The target is phosphoribosylpyrophosphate synthetase from Bacteroidota.

Target sequence, possibly a single domain: MEAYDTLVHGIEGLRKQGYTKDFNLNNNCIEASDRSCKLLHNEFEIDKFFRFEGETNPADSSILYAISSLKDDTKGVLVNAYGIYSDDMTDEMIKKLNL

Starting nanobody, with each chain numbered sequentially: QLQLQESGPGLVKPSETLSLTCTVSGGSVSDRDSIWGWIRQPPGKGLEWIGDILADGPTYYNPSLENRVTISVDTSKNQFSLKLSSVTAADTAVYYCARAEYDISIRELQRVRGQGTLVTVSS

Modelled complex:
Amino acid sequence: MEAYDTLVHGIEGLRKQGYTKDFNLNNNCIEASDRSCKLLHNEFEIDKFFRFEGETNPADSSILYAISSLKDDTKGVLVNAYGIYSDDMTDEMIKKLNL
Amino acid sequence: QLQLQESGPGLVKPSETLSLTCTVSGGSVSDRDSIWGWIRQPPGKGLEWIGDILADGPTYYNPSLENRVTISVDTSKNQFSLKLSSVTAADTAVYYCARAEYDISIRELQRVRGQGTLVTVSS
């Protein structure tokens, strides 16, 4: 299966596959950095994901998600730190991102 | 704070090579967590990604341009550069250099770009 040595290699590898939007995680949605797209938990799919362990400190671990919109042809990446989320995040989003 | 400054000729003749340099200050091109890149905006159109380079050398190019694009890093000058060969009028655009980095503390992929430089391809 597909693998990447580092987070930045993963981001660039996915960009080459068409995942060109940069998503950021909000409480109940993900939103593209250019504000072009806002997706609730049931409005996107996770096509694949990759875990990256912190080299010195495991608490620096991250997850890279390849995201496809269910509302249009938008594809992008989402990066999240392992185990970090707010109390305001919905149960549906937590479950969706397997946090 | 990190600043990016594009430099290079503003006028290039058709069939020649467009060559731009991005000078980085307030940060290092050798930063292993940074993605250094070039984007452009043709007049009246949206932003178009050209390509990226990672600190350890690998490059990633927009497939529509990849046969004409070379991106490289000069760590001694803290710069990275773009060469686009065989230009035509369609390559007239504002060119921006950029840095992308994931900041774990705020959980955002941050992109910073320079002021941009207009490159006109004309006889």

All structures and binding effects described here are computed, not measured.

What is the predicted effect on binding of I104R, in the binder's CDR3?

Result: A large improvement. The starting design cannot be placed on the target with confidence, whereas the mutant's R104 forms a salt bridge with target D60, hydrogen-bonds to the backbone of D60 and S61, and rests against D60 and A81. A long, positive side chain probably suits this acidic loop better than isoleucine, which offers no polar bonds. This mutant becomes the parent sequence.

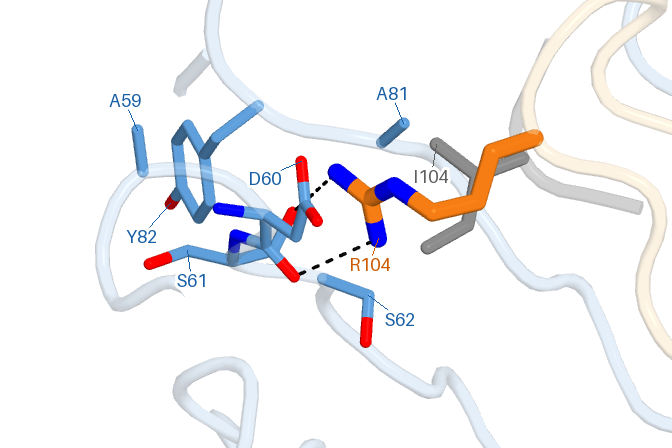
I104R is shown near target D60, S61 and A81, with the old side chain gray, the new one orange and target residues blue. These views use one predicted model apiece and draw its polar contacts as dashes; a bond that most other predictions lack is treated as absent in the text.

Is the CDR3 mutant E108D expected to bind more tightly than the parent sequence?

Result: No, far less tightly. Binder E108 lies against target N24, and with aspartate there is no longer a reliable model of the complex. The charge is unchanged, so glutamate's extra reach seems to matter. E108 stays.

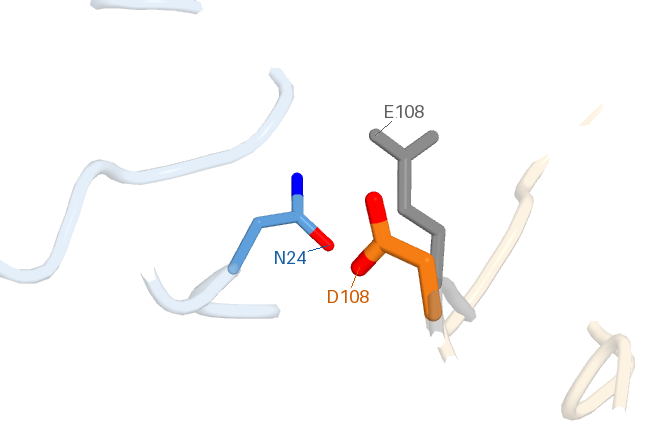
E108D is shown beside target N24.

Can P58S, in CDR2, out-bind the parent sequence?

Result: Yes, it is predicted to. Proline and serine both merely graze target H9, so the contacts do not explain the gain. Releasing proline's backbone constraint may help the loop settle. S58 is carried forward.

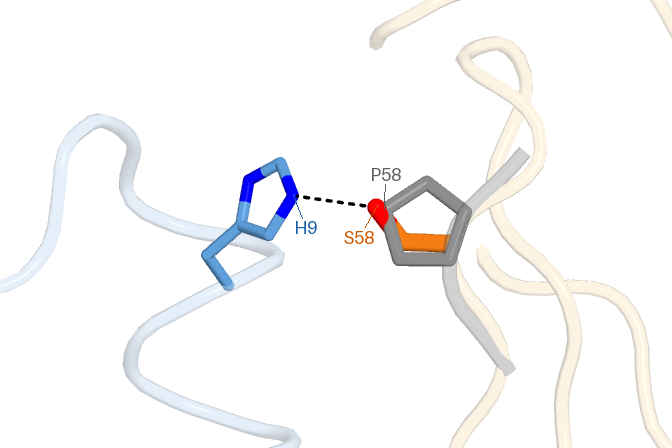
P58S is shown with target H9.

Does R32S, in CDR1, leave binding intact?

Result: No, it impairs predicted binding. Binder R32 makes a salt bridge with target E55, while the short, neutral serine only brushes target V8. Losing the charge pair is the likely cost, and R32 is kept.

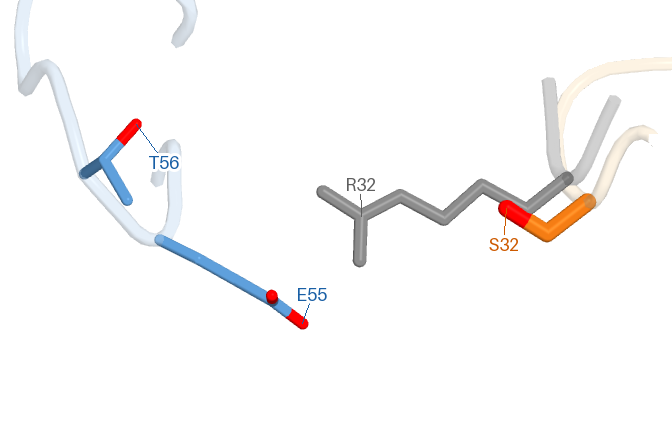
R32S appears with target E55 and T56.

How does Y102W, in CDR3, change affinity for the target?

Result: It is predicted to lower it. Binder Y102 sits against target L7 and V79 and hydrogen-bonds to the backbone of A81. Tryptophan keeps the hydrophobic contacts and reaches target N80, but loses the bond. Its larger ring may fit this patch less comfortably. Tyrosine remains.

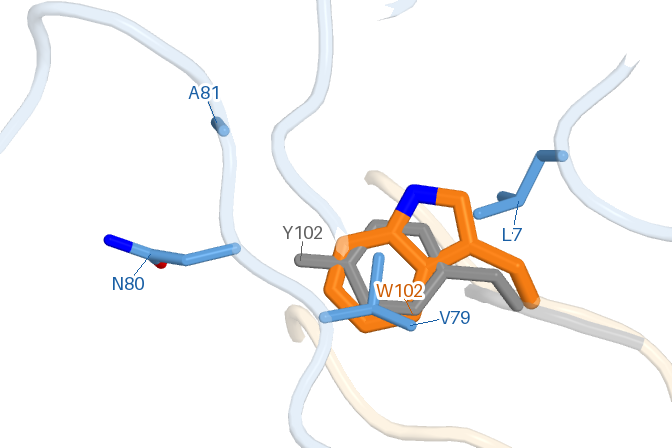
Y102W is shown among target L7, V79, N80 and A81.

If we make I35L in CDR1, do we lose affinity?

Result: Yes, predicted affinity falls sharply. Binder I35 nestles against V8, I11 and E12 on a target helix. Leucine misses I11, and the salt bridge from binder R104 to target D60 also disappears. Since leucine is the same size but branches differently, shape appears to matter here. I35 is retained.

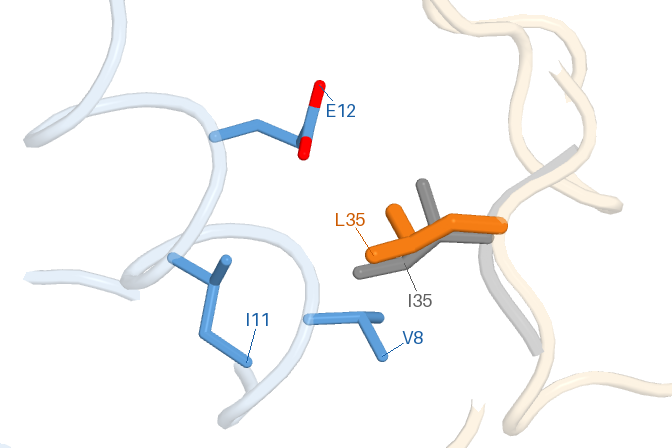
I35L is shown with target V8, I11 and E12.

How would you describe the binding outcome of S58L, in CDR2?

Result: Predicted binding is about the same. Leucine, like serine, hardly reaches target H9. That such different side chains tie fits the idea that the earlier gain came from removing proline. The parent sequence keeps S58.

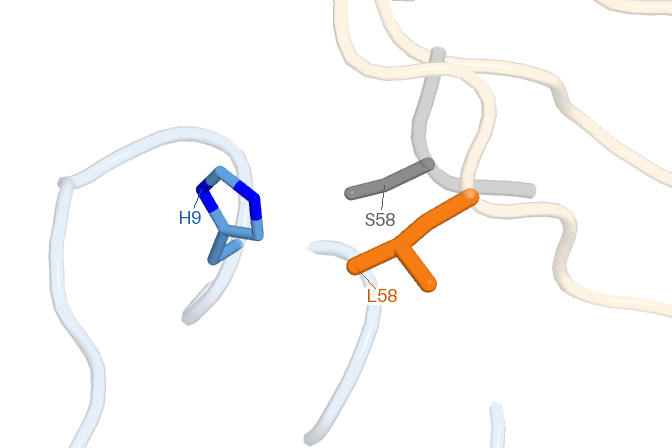
S58L appears beside target H9.

Does the CDR3 double mutant A100T/R104Y bind more tightly than the parent sequence?

Result: Yes, it is modelled as binding more tightly. Binder A100 has no lasting contact, but threonine brings a hydroxyl and hydrogen-bonds to target R15. Binder Y104 gives up the salt bridge to target D60 while still leaning on that residue and bonding to its backbone. The bond to target S61 goes.

Elsewhere, the binder's framework residue W49 gains contact with target T20. Binder R32 loses its salt bridge to target E55, binder Y102 its bond to target A81, and binder R111 its packing against target D22. Neither substitution is tested alone, so the credit cannot be divided. Both enter the parent sequence.

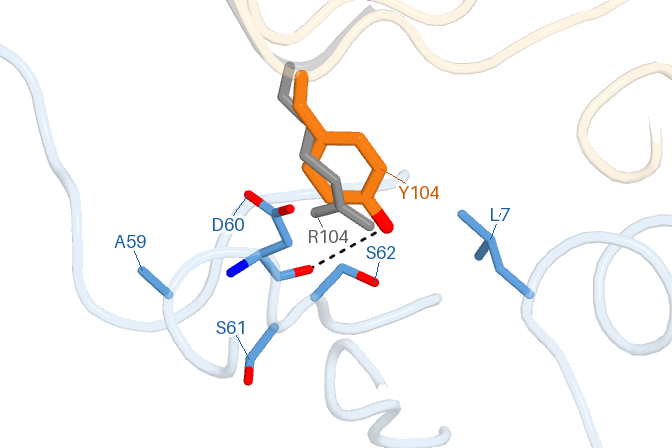
R104Y is shown near target L7, D60, S61 and S62.

Can R111K, in CDR3, outperform the parent sequence?

Result: No, its predicted binding falls short. Binder R111 forms a salt bridge with target D22, despite lying near the target's positive R15. Lysine scarcely reaches D22. Among other shifts, binder W49 and P63 lose their packing against target K16. Positive charge alone seems insufficient without arginine's length and broad tip, and R111 stays.

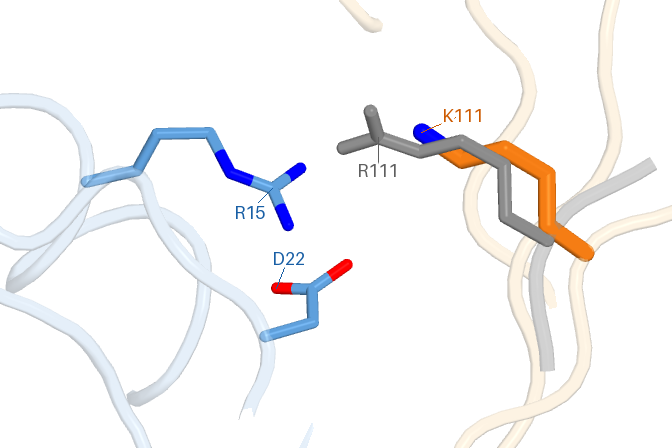
R111K is shown with target R15 and D22.

Is binding preserved with I35V, in CDR1?

Result: No, computed binding is much weaker. Valine still meets target V8 and E12 but, like leucine, misses I11. New contacts elsewhere, including binder Y60 against target G13, do not compensate. Both replacements point to contact with target I11 as the likely value of isoleucine, which is kept.

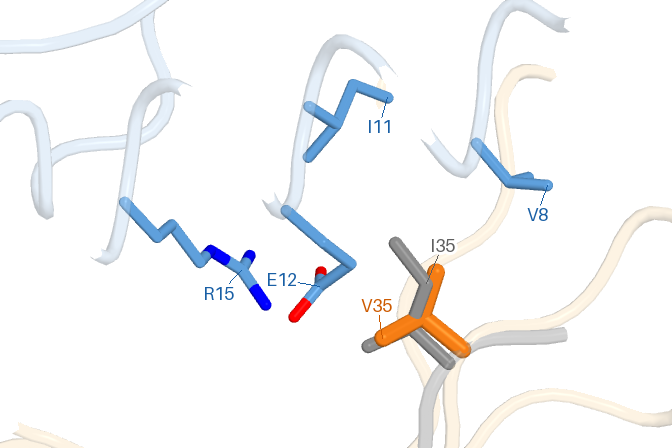
I35V appears with target V8, I11, E12 and R15.

What does L54M/Y104F, spanning CDR2 and CDR3, do to affinity?

Result: It is expected to lower it greatly. Methionine covers target V8, H9 and E12, as leucine does. Phenylalanine touches target D60, S62 and A81 but, lacking a hydroxyl, loses the hydrogen bond to the D60 backbone. That loss, methionine's greater flexibility, or both could be responsible. Neither substitution is adopted.

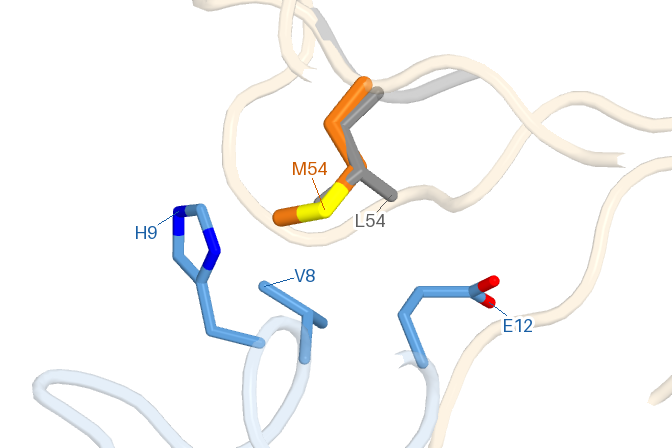
L54M is shown with target V8, H9 and E12.

If we make R32F in CDR1, does affinity drop?

Result: No, predicted affinity is about the same. Both side chains only skim target V8. The salt bridge to target E55 is already absent from this parent sequence, which may be why replacing arginine costs little now although R32S did harm. R32 remains.

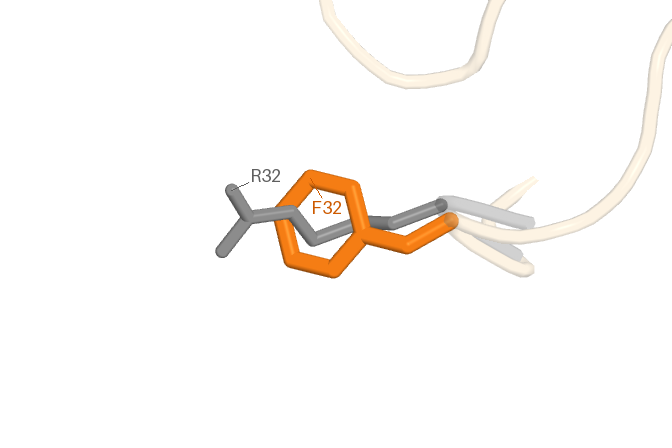
R32F is shown with no target residue close enough to draw.

What is the binding outcome of R107F, in CDR3?

Result: Modelled binding is essentially unchanged. Binder R107 hydrogen-bonds to target N80 and to the backbone of A81 and I84. Phenylalanine drops those bonds and lies against target A81 and Y82, while binder Y102 regains its bond to target A81. The gains may offset the losses. The parent sequence keeps R107.

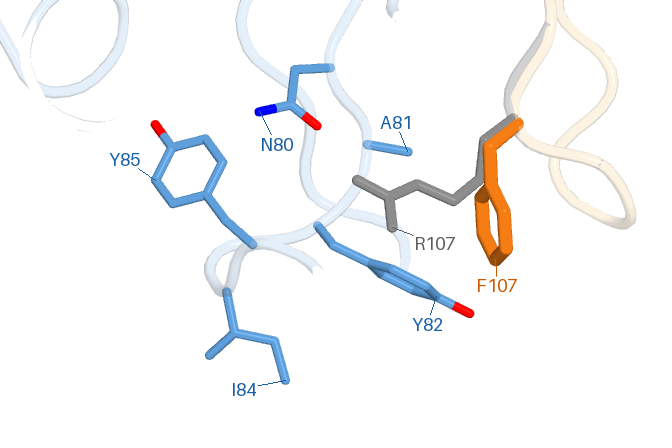
R107F appears among target N80, A81, Y82 and I84.

Does Y104R/R107G, in CDR3, hold the target more tightly than the parent sequence does?

Result: No, it is predicted to bind about as tightly. Binder R104 keeps tyrosine's packing and backbone bond with target D60, this time without a salt bridge. Glycine gives up R107's hydrogen bonds and makes only glancing contact. Meanwhile, binder Y102 gains contacts with target A81, and binder L109 with target V79. Together with R107F, this suggests that neighbours can make up for R107. The pair is not carried forward.

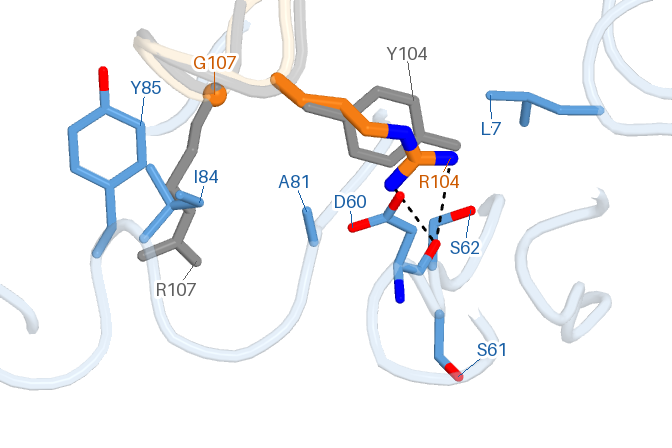
Y104R/R107G is shown with target D60, S61, A81 and I84.

Can L54D, in CDR2, out-bind the parent sequence?

Result: No, it falls far short in predicted binding. Binder L54 covers V8, H9 and E12 on the target helix, whereas the mutant has no dependable placement. Aspartate probably both removes hydrophobic packing and brings a negative charge near target E12. L54 stays.

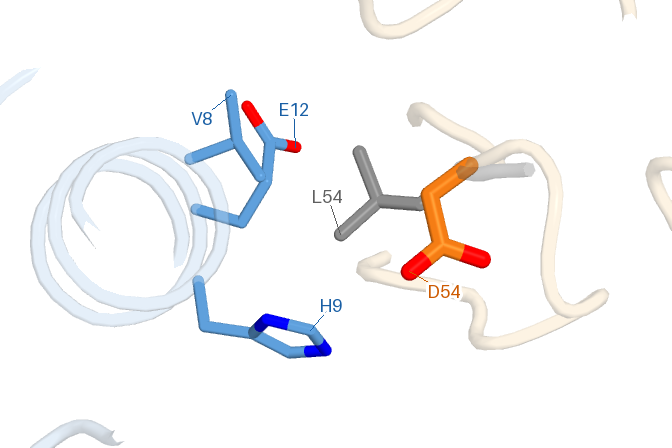
The L54D mutant is laid onto the parent sequence's pose beside target V8, H9 and E12.

Does L109H, in CDR3, leave binding unharmed?

Result: No, computed binding weakens. Both residues press against target D22 and use their own backbone to hydrogen-bond to target N24, so the local contacts do not explain the drop. The cost may be indirect: despite some new packing elsewhere, binder W49 leaves target T20 and binder T100 loses its bond to target R15. L109 is retained.

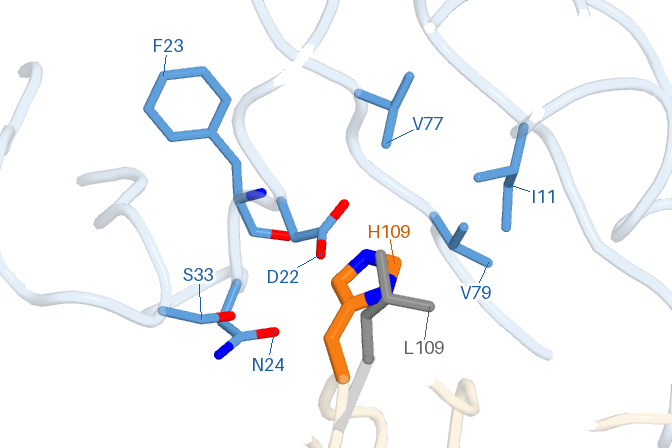
L109H is shown among target I11, D22, N24 and V79.

How does D56L, in CDR2, affect affinity?

Result: It is predicted to lower it substantially. Binder D56 hydrogen-bonds to target H9, which leucine's side chain cannot do, and leucine finds no stable contact in exchange. Binder L54 also slips off target V8. Aspartate may therefore help hold CDR2 against the helix, and it is kept.

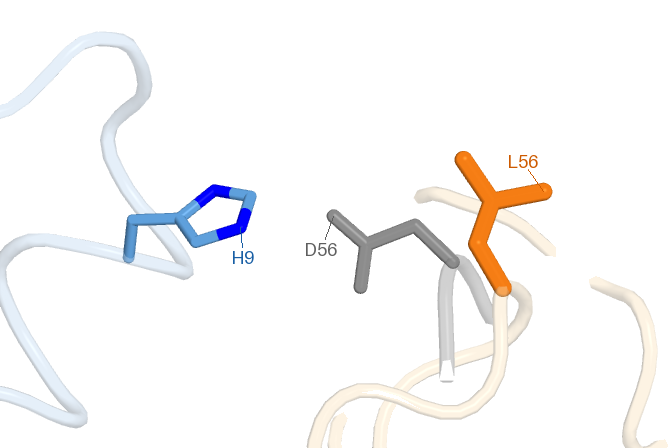
D56L appears beside target H9.

If we make R111E in CDR3, do we give up affinity?

Result: Yes, expected affinity falls. Reversing the charge might seem a way to attract target R15, but glutamate finds no lasting partner, and the salt bridge to target D22 is gone. As with lysine, losing that bridge is the likely cause. R111 remains.

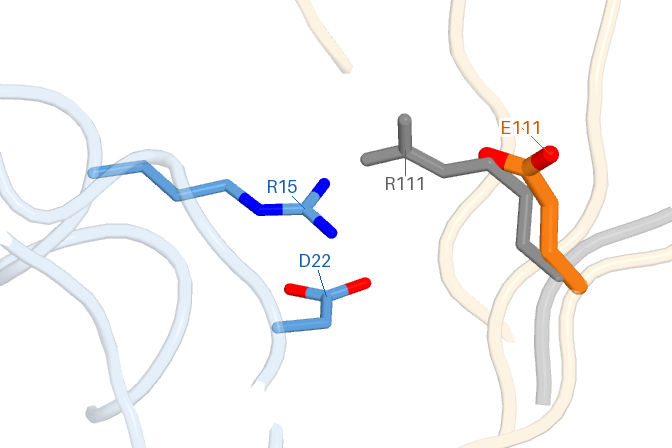
R111E is shown with target R15 and D22.

How would you characterise the binding outcome of Y102F, in CDR3?

Result: Predicted binding is about the same. Phenylalanine preserves the packing against target L7 and V79 and also touches A81. Tyrosine makes no hydrogen bond to the target in this parent sequence, so its ring appears to do the work. The substitution is not adopted.

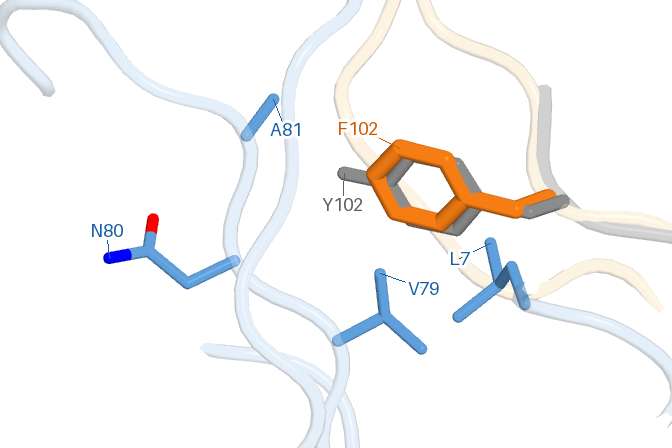
Y102F appears with target L7, V79, N80 and A81.

The best design overall carries P58S/A100T/I104Y relative to the start. It is predicted to bind far better than the starting nanobody, with a confidently modelled interface.

Final sequence: QLQLQESGPGLVKPSETLSLTCTVSGGSVSDRDSIWGWIRQPPGKGLEWIGDILADGSTYYNPSLENRVTISVDTSKNQFSLKLSSVTAADTAVYYCARTEYDYSIRELQRVRGQGTLVTVSS

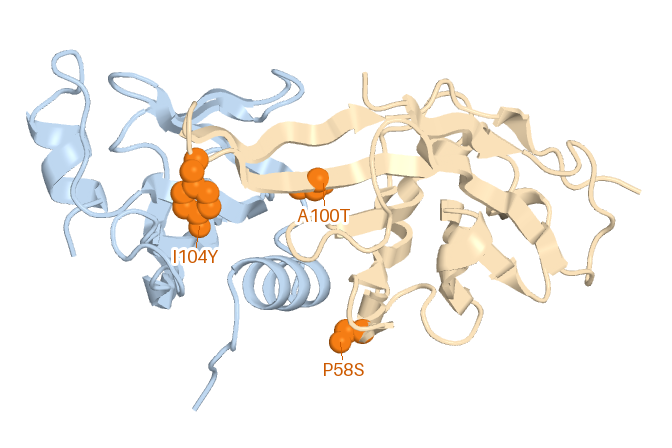
The final complex is shown with the target pale blue, the binder pale orange and the side chains of P58S/A100T/I104Y as orange spheres.

The predictions favor a binder that fits closely along the target helix from L7 to K16. That means isoleucine at binder position 35 to reach target I11, a hydrophobic leucine at 54, and aspartate at 56 to bond with target H9. Binder W49, Y60 and P63 add packing and binder D52 pairs with target R15, though none of these is varied here.

In the binder's CDR3, the predictions favor a tyrosine or phenylalanine ring at 102, glutamate at 108, leucine at 109 and arginine at 111 for the salt bridge to target D22. Position 104 suits a side chain that can hydrogen-bond to the target's D60 backbone, such as tyrosine or arginine. Threonine at 100 bonds to target R15, although its benefit is seen only together with R104Y. Binder positions 58 and 107 are more tolerant, as is 32 once its salt bridge is gone.

The predictions argue against proline at binder position 58, negative charge at 54, leucine at 56, tryptophan at 102 and histidine at 109. They also warn against seemingly conservative substitutions at 35, 108 and 111, where exact shape and reach appear to count.